Client: How does a binder grip a surface where greasy side chains lie among aspartates, arginines and a lysine, all of which prefer water? That is the problem posed by this site on a DUF4262 domain-containing protein from Methylobacteriaceae.

The target: MADRLRREHDNAQRPIGIRSFENEDGRWAHTVGLIDHGMPELMVTGLDRDTGVAVLRKATQDIIDRSGAVDGDVSDRIADRSVMFRALPLERAGRYAMEAANRAPSQFHALQVVWPDGEGHFPWMPGCDPDVARAQAVIADLDPPSAGYAPRPF

The starting nanobody: QVQLQESGGGLVQAGGSLRLSCAASGSNVSTYRMGWYRQAPGKEREFVAGISSGGSTNYADSVKGRFTISRDNDTVYLQMNSLKPEDTAVYYCAAKEDLKGSGYLYLIYWGQGTQVTVSS

Computed backbone of the complex, before any changes:
């Protein structure tokens, strides 16, 4: 009798939060608690607070639906163009997502949700709008992924 | 924060008509671009029709002259006339919120979809 209700209860006891920041380094937001579900924390930079929170909510649901994400994965479920998940260096991610890193220090890792400019160029691509590229280099420079993905409009 | 609920799908004979509705709720949803997309089995989801907050419309070539999108604040309609078996698909309502910090992107919201089946 009690065992049947226990599995439905587990997800309610591991909440996922979002924290948002702005200072001289720029604007960014990160999740807290995805690690408790065996998934990377998610981060986004260069967006206002409300937009960054909305992006991370949708990205959180997307990686839950797909049971995780790795560097170079793309999503058509967040914006009207593909976004890409990019792995962040642990030391840099931990500095910007300190609450999340402190929660699970041995398991902490993070992906940045990266969006392209109006021509579909990601920050590492030639011809990307320099303002779009600069906005997304707050935590770390974004190098090309090994797969060479090009985004398409949705 | 934004919720979309489609209705009006069903089974119809070729040459017939259907009217789809999408009720949108959420803060500022009247300022969003709205649209319809469809997905047939084994195919990618494709654009059907869109409407801006100001009422400007656009259509996929395959439906021009047969489908009409219209809008009443936070409800969007798709009138589908002269239906063909090729129109058989799940139809999805979509709402696009401008990602103001990006300058280039819209945050997209999807409904759960409604089935349209056109028999020959």
């Amino acid at each position: 009798m009690a065992d049947r209700l226990r599995r439905e209860h587990d997800n309610a006891q591991r909440p996922i939060g979002i924290r948002s920041f702005e200072n001289e380094d720029g604007r960014w937001a990160h999740t807290v608690g995805l690690i408790d579900h065996g998934m990377p924390e998610l981060m986004v930079t260069g967006l206002d607070r409300d937009t960054g929170v909305a992006v991370l909510r949708k990205a959180t649901q997307d990686i839950i639906d797909r049971s995780g994400a790795v560097d170079g994965d793309v999503s058509d479920r967040i914006a009207d163009r593909s976004v890409m998940f990019r792995a962040l260096p642990l030391e840099r991610a931990g500095r910007y997502a300190m609450e999340a890193a402190n929660r699970a220090p041995s398991q902490f890792h993070a992906l940045q949700v990266v969006w392209p400019d109006g021509e579909g160029h990601f920050p590492w691509m030639p011809g990307c709008d320099p303002d779009v590229a600069r906005a997304q280099a707050v935590i770390a420079d974004l190098d090309p992924p090994s797969a060479g993905y090009a985004p398409r409009p949705f | 924060q934004v919720q979309l609920q489609e209705s009006g799908g069903g089974l119809v004979q070729a040459g017939g008509s259907l009217r789809l509705s999408c009720a949108a709720s959420g803060s500022n949803v009247s300022t969003y671009r709205m649209g319809w997309y469809r997905q047939a089995p084994g195919k990618e989801r494709e654009f059907v029709a869109g409407i801006s907050s100001g009422g400007s419309t656009n259509y996929a070539d395959s439906v021009k002259g047969r489908f009409t999108i219209s809008r009443d604040n936070d409800t969007v309609y798709l009138q589908m006339n002269s239906l063909k078996p090729e129109d058989t698909a799940v139809y999805y309502c979509a709402a696009k919120e401008d990602l103001k910090g990006s300058g280039y992107l819209y945050l997209i919201y999807w409904g759960q979809g409604t089935q349209v089946t056109v028999s020959s």

Consultant: It has to cover nonpolar surface without leaving charges stranded. Every structure and outcome here is a model's informed guess, not a measurement. Numbering runs sequentially along each chain, following no antibody scheme.

The nanobody starts out touching the target mainly through its CDR3 loop. Backbone hydrogen bonds join its Tyr106 to target Asp80 and its Ile108 to target Ile78, while its Ser102 and Leu105 lie against target Trp115.

Client: Determine whether binding rises after p.Tyr104Asp and p.Ile108Leu in the nanobody.

Consultant: No, predicted binding falls, and the starting design remains the current lead. Binder Tyr104 touches target Gly118 and Val132 and hydrogen-bonds to Asp129, while binder Ile108 meets target Ala79 and Phe154. The variant cannot be placed reliably. An aspartate near target Asp129 may be repelled, but either replacement could be responsible.

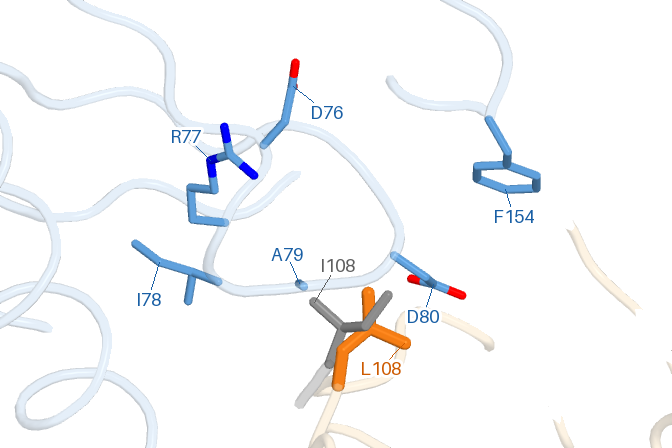
The p.Ile108Leu replacement near target Ile78, Ala79 and Phe154, with the old side chain gray, the new one orange and target residues blue. In every panel, a dashed line is a polar contact in that particular model; the text counts only contacts that most of the models share.

Client: In the model, do p.Leu99Asn, p.Ser102Arg and p.Tyr104His tighten or loosen the complex?

Consultant: Neither; the modelled complex fares about the same, and the lead stays. Binder residues 99 and 102 leave target Thr51 and Trp115, respectively. The pose shifts, however, and new hydrogen bonds may compensate: from the binder's His104 backbone to target Arg81, and from binder Trp110 to the target's Arg77 backbone.

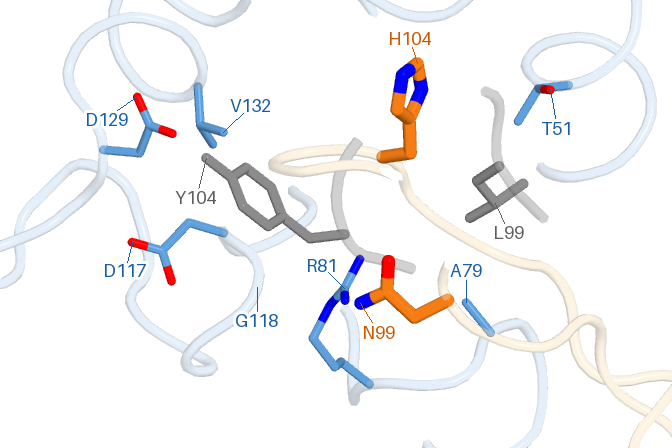
The p.Tyr104His and p.Leu99Asn replacements with target Thr51, Arg81 and Asp129.

Client: Tell me if p.Asp98Arg, p.Gly101Ser and p.Ser102Phe compromise binding.

Consultant: They don't; predicted binding strengthens greatly, and all three enter the current lead. Where serine met only target Trp115, binder Phe102 also reaches target Leu47, Asp131, Val132 and Ala135. Binder Tyr104 gains contact with target Arg81 and a hydrogen bond to the target's Pro116 backbone. Binder Arg98 has no lasting partner and Ser101 only grazes target Arg27, so the ring covering a largely nonpolar patch is the likeliest cause, though this step does not isolate it.

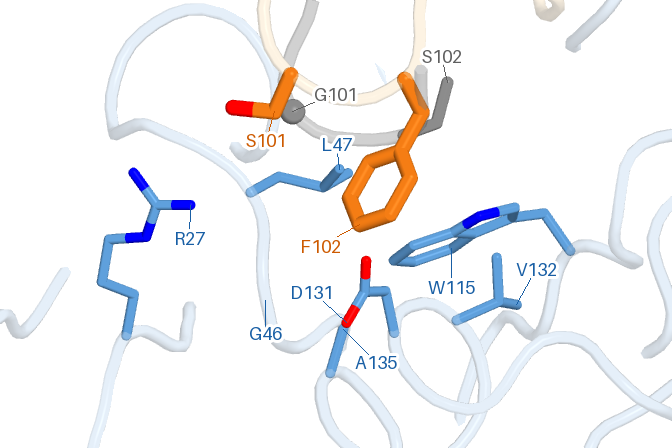
The p.Ser102Phe and p.Gly101Ser replacements with target Arg27, Leu47, Trp115 and Val132.

Client: Predict the consequence of p.Ile108Arg and p.Tyr109Val for target engagement.

Consultant: Much weaker engagement is expected, with no dependable pose. In the lead, binder Ile108 rests on target Ala79, its backbone bonded to target Ile78 and Lys58, and binder Tyr109 lies against that lysine. Arginine plausibly brings unwelcome positive charge, while valine offers the lysine less surface.

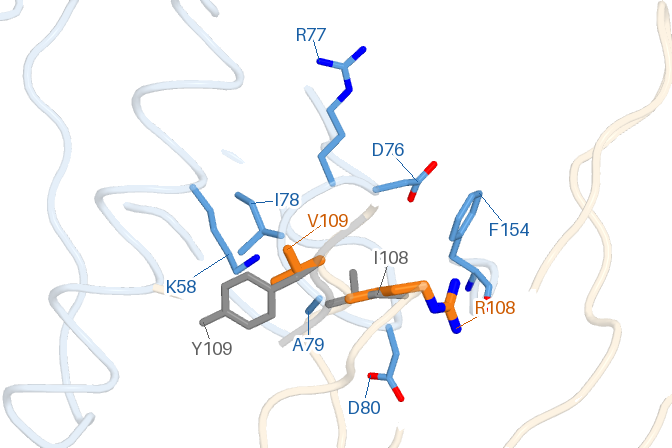
The p.Ile108Arg and p.Tyr109Val replacements overlaid on the earlier pose, near target Lys58, Ile78 and Ala79.

Client: Are p.Leu105Gln and p.Leu107Ser harmful or helpful to the complex?

Consultant: Very harmful, the prediction says. Binder Leu105 sits against target Ala79, Arg81 and Trp115, and binder Leu107 brushes the target helix around Val55. The variant has no trustworthy placement, but two polar side chains would presumably cover these surfaces poorly.

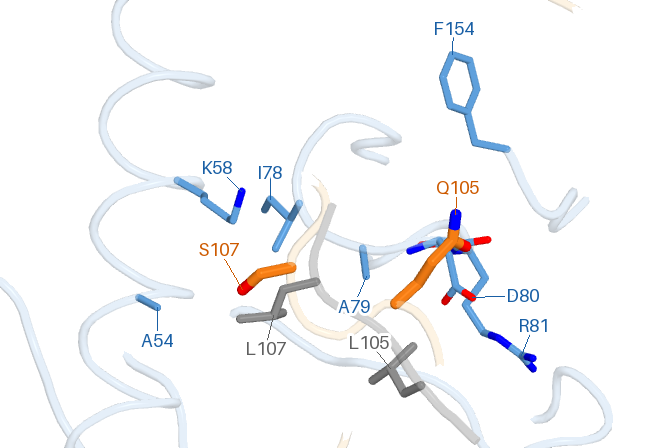
The p.Leu105Gln and p.Leu107Ser replacements overlaid on the earlier pose, near target Lys58, Ala79 and Arg81.

Client: Up, down, or flat: binding after p.Leu99Asp, p.Tyr104Lys and p.Tyr109Leu?

Consultant: Far down in the model, which finds no convincing arrangement. The lead's Leu99 touches target Thr51, its Tyr104 spreads over target Arg81 and the Pro116 loop, and its Tyr109 meets target Lys58. Putting charges at two packed positions may be costly, but the blame cannot be divided.

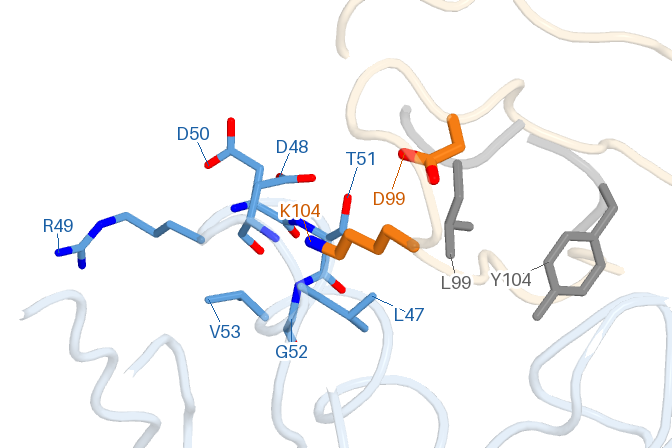
The p.Tyr104Lys and p.Leu99Asp replacements overlaid on the earlier pose, with target Asp48, Asp50 and Thr51.

Client: Determine whether binding rises after p.Leu99Phe, p.Tyr106Lys and p.Leu107Ala.

Consultant: No, predicted binding falls steeply, and the new contacts are too uncertain to read. The step enlarges the binder residue on target Thr51, removes the ring beside target Asp80 and shortens the leucine facing the helix. Alanine may be too small there, even though leucine's touch is light.

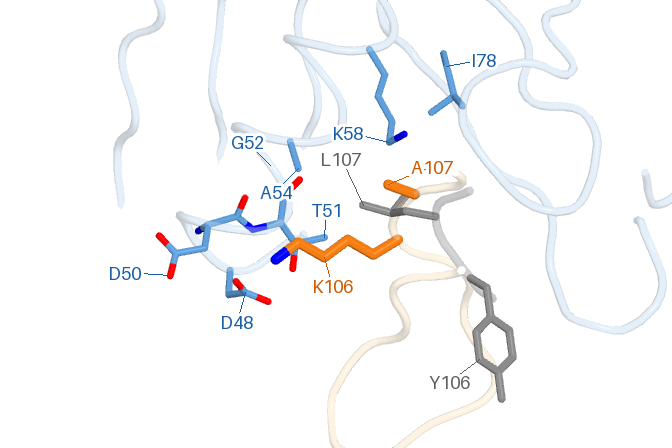
The p.Leu107Ala and p.Tyr106Lys replacements overlaid on the earlier pose, with target Ala54, Lys58 and Ile78.

Client: Do p.Leu105Ile, p.Tyr106Asp and p.Leu107Met tighten or loosen the modelled complex?

Consultant: They loosen it in the model. Binder Ile105 keeps target Arg81 and Trp115 but loses Ala79, and binder Met107 settles against the helix. Binder Asp106 retains the backbone bonds but puts a negative charge beside target Asp80. That repulsion may outweigh new hydrogen bonds elsewhere, including those from binder Ser101 to target Asp48.

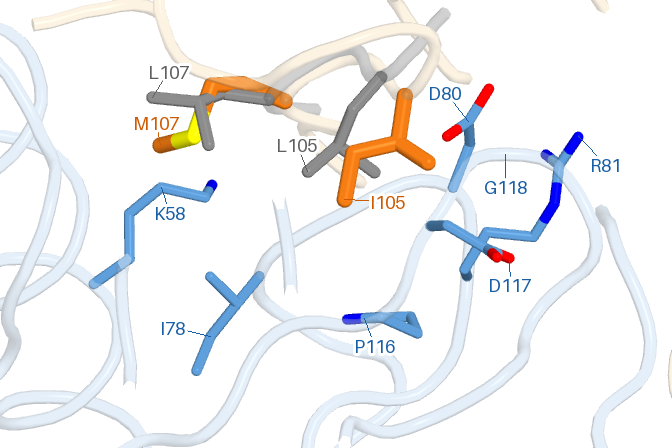
The p.Leu105Ile and p.Leu107Met replacements with target Lys58, Asp80 and Arg81.

Client: Tell me if p.Tyr104Gly and p.Leu105Phe compromise binding.

Consultant: Yes, predicted binding is compromised. Binder Gly104 gives up the tyrosine's contacts, while binder Phe105 keeps target Arg81 and Trp115 and trades Ala79 for Pro116 and Asp117. Binder Phe102 also slips off target Asp131 and Val132. This step alone cannot say whether the missing ring or the added one matters more.

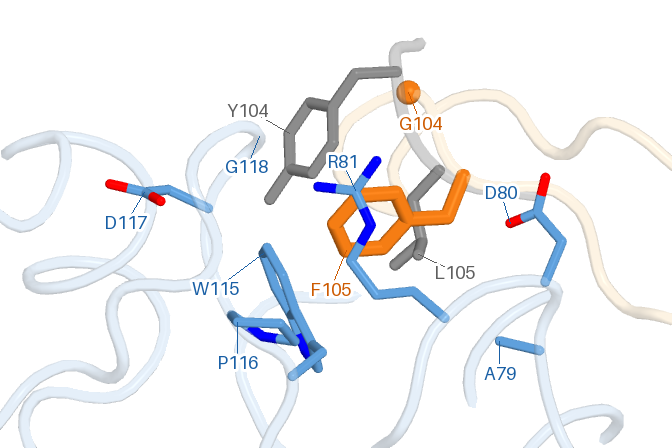
The p.Leu105Phe and p.Tyr104Gly replacements with target Arg81, Trp115 and Pro116.

Client: Predict the consequence of p.Phe102Gln and p.Tyr106Leu for engagement.

Consultant: Probably weaker engagement, by the prediction. Binder Leu106 preserves the backbone bonds and packing with target Asp80, whereas binder Gln102 merely skims target Trp115. Losing the phenylalanine's nonpolar coverage is therefore the more plausible cause.

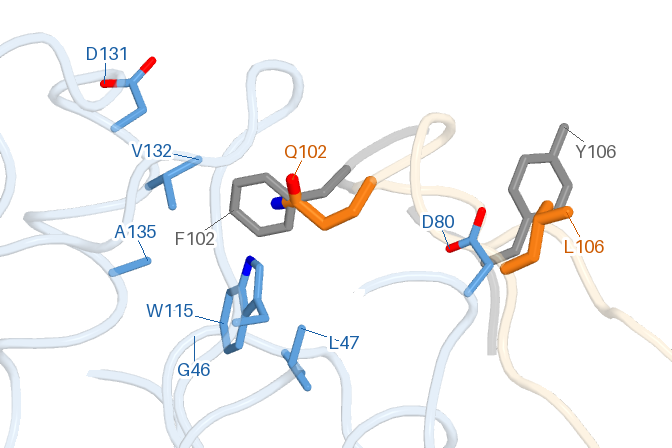
The p.Phe102Gln and p.Tyr106Leu replacements with target Leu47, Asp80 and Trp115.

Client: Are p.Phe102Asn and p.Tyr104Arg harmful or helpful?

Consultant: Severely harmful to the computed complex. Binder Asn102 hardly reaches target Trp115, and binder Arg104 only brushes target Asp80 and Gly118. Two well-packed rings give way to side chains that favor water, which likely leaves the patch around target Trp115 poorly covered.

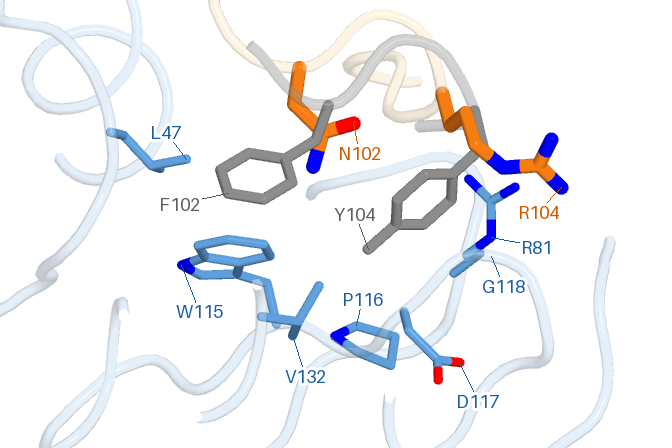
The p.Tyr104Arg and p.Phe102Asn replacements with target Leu47, Trp115 and Gly118.

Client: Up, down, or flat after p.Phe102Leu, p.Tyr104Arg and p.Tyr109Leu?

Consultant: Predicted binding is sharply down, and no credible pose emerges. The binder loses the rings that meet target Trp115, Pro116 and Lys58. Leucine keeps position 102 greasy, so the other replacements may matter more, but there are no new contacts to confirm it.

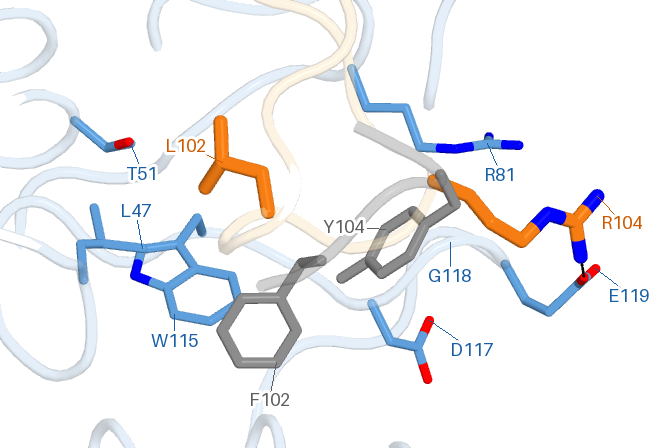
The p.Tyr104Arg and p.Phe102Leu replacements with target Leu47, Arg81 and Trp115.

Client: Determine whether binding rises after p.Tyr106Arg and p.Leu107Val.

Consultant: No, it falls a long way in the model. Locally both look attractive: binder Arg106 forms a salt bridge with target Asp80, and binder Val107 meets target Ala54, Val55 and Lys58. Yet binder Phe102 loses target Leu47 and Trp115, and binder Leu99 leaves target Thr51. The salt bridge apparently cannot repay packing lost elsewhere in the loop.

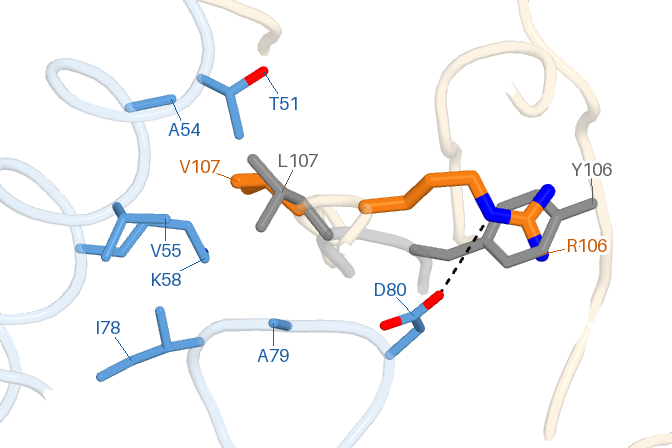
The p.Leu107Val and p.Tyr106Arg replacements with target Val55, Lys58 and Asp80.

Client: Do p.Leu99Gly, p.Phe102Leu and p.Tyr106Lys tighten or loosen the complex?

Consultant: Neither; modelled binding is about level, so the lead stands. Binder Gly99 loses target Thr51, but binder Leu102 still covers target Leu47 and Trp115, and binder Lys106 keeps the backbone bonds to target Asp80. This suggests that leucine can serve at 102, and that the earlier loss involving Lys106 owes more to Ala107 or Phe99.

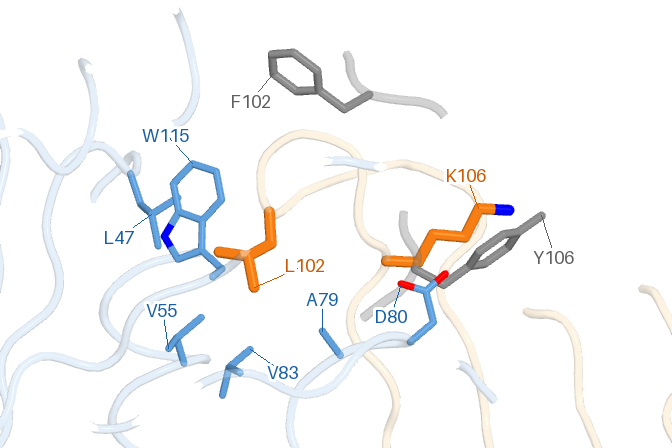
The p.Phe102Leu and p.Tyr106Lys replacements with target Leu47, Asp80 and Trp115, the old binder overlaid on the new pose.

Client: Tell me if p.Val29Ile and p.Tyr104Gly compromise binding.

Consultant: They don't; predicted binding strengthens, and both join the current lead. Neither binder Ile29, in CDR1, nor Gly104 holds a steady contact. Binder Ser101, however, now hydrogen-bonds to the side chain and backbone of target Asp48, and binder Phe102 exchanges target Asp131 and Val132 for Thr51. Glycine may let the loop resettle. It also appears in the weaker Phe105 variant, so either that phenylalanine hurts or Ile29 helps in a way the contacts don't explain.

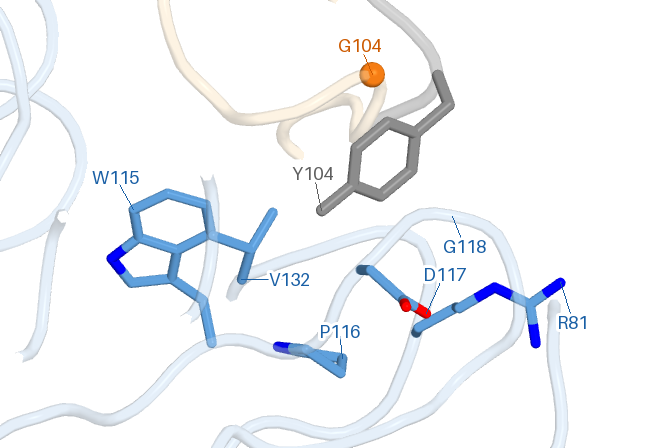
The p.Tyr104Gly replacement with target Arg81, Pro116, Gly118 and Val132.

Client: Predict the consequence of p.Ser101Arg, p.Leu105Tyr and p.Tyr106Leu.

Consultant: Far weaker engagement is expected, and the placement is unreliable. Arginine removes the serine that bonds to target Asp48, and tyrosine may crowd the space binder Leu105 fills by target Arg81, Trp115 and Pro116. Binder Leu106 is less suspect, having kept its contacts in an earlier step.

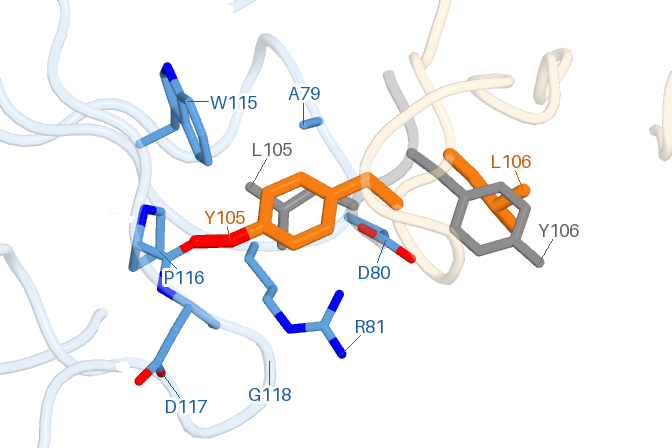
The p.Leu105Tyr and p.Tyr106Leu replacements with target Asp80, Arg81 and Trp115.

Client: Are p.Leu99Met, p.Ser101Arg and p.Gly103Leu harmful or helpful?

Consultant: Very harmful in the prediction. Binder Arg101 loses the hydrogen bonds to target Asp48 and lands near target Arg27, where like charges probably repel. Binder Met99 adds contact with target Leu47, but binder Leu103 finds no steady partner and may restrict the loop, whose Phe102 leaves target Thr51, Val55 and Ala79.

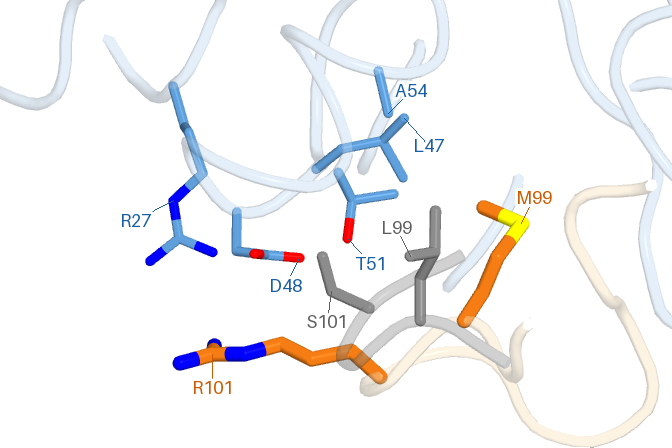
The p.Ser101Arg and p.Leu99Met replacements with target Arg27, Leu47, Asp48 and Thr51.

Client: Which design comes out best overall?

Consultant: The one carrying p.Val29Ile, p.Asp98Arg, p.Gly101Ser, p.Ser102Phe and p.Tyr104Gly. It is predicted to do far better than the start, with a confidently modelled interface.

Its sequence: QVQLQESGGGLVQAGGSLRLSCAASGSNISTYRMGWYRQAPGKEREFVAGISSGGSTNYADSVKGRFTISRDNDTVYLQMNSLKPEDTAVYYCAAKERLKSFGGLYLIYWGQGTQVTVSS

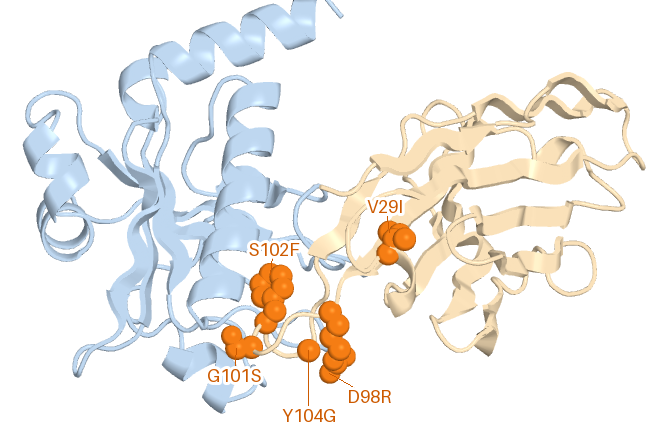
The whole final complex, with the target pale blue, the binder pale orange and side chains that differ from the start as orange spheres.

Client: What does this target want from a binder?

Consultant: The predictions favor a CDR3 that combines nonpolar packing with backbone pairing. Binder position 102 wants a sizeable hydrophobe, phenylalanine or perhaps leucine, over target Leu47 and Trp115. Leucine is favored at 105, beside that tryptophan, and at 107, against target Val55 and Lys58. The backbones of binder residues 106 and 108 pair with target Asp80 and Ile78, with isoleucine favored at 108 and some latitude at 106.

Around that core, the predictions favor a small hydrogen-bonding serine at 101 for target Asp48, tyrosine at 109 against target Lys58, and glycines at 103 and 104, the latter alongside Ile29 and Leu105. Binder Lys96 adds a salt bridge to target Asp80, and framework Tyr37 and Trp110 meet target Phe154.

They disfavor polar replacements for the hydrophobes at 102, 105, 107 and 108, rings at 105, and like charges beside target Asp80 or Arg27. Because the replacements come in groups, each preference is an inference, and any new contact should be weighed against what the rest of the loop gives up.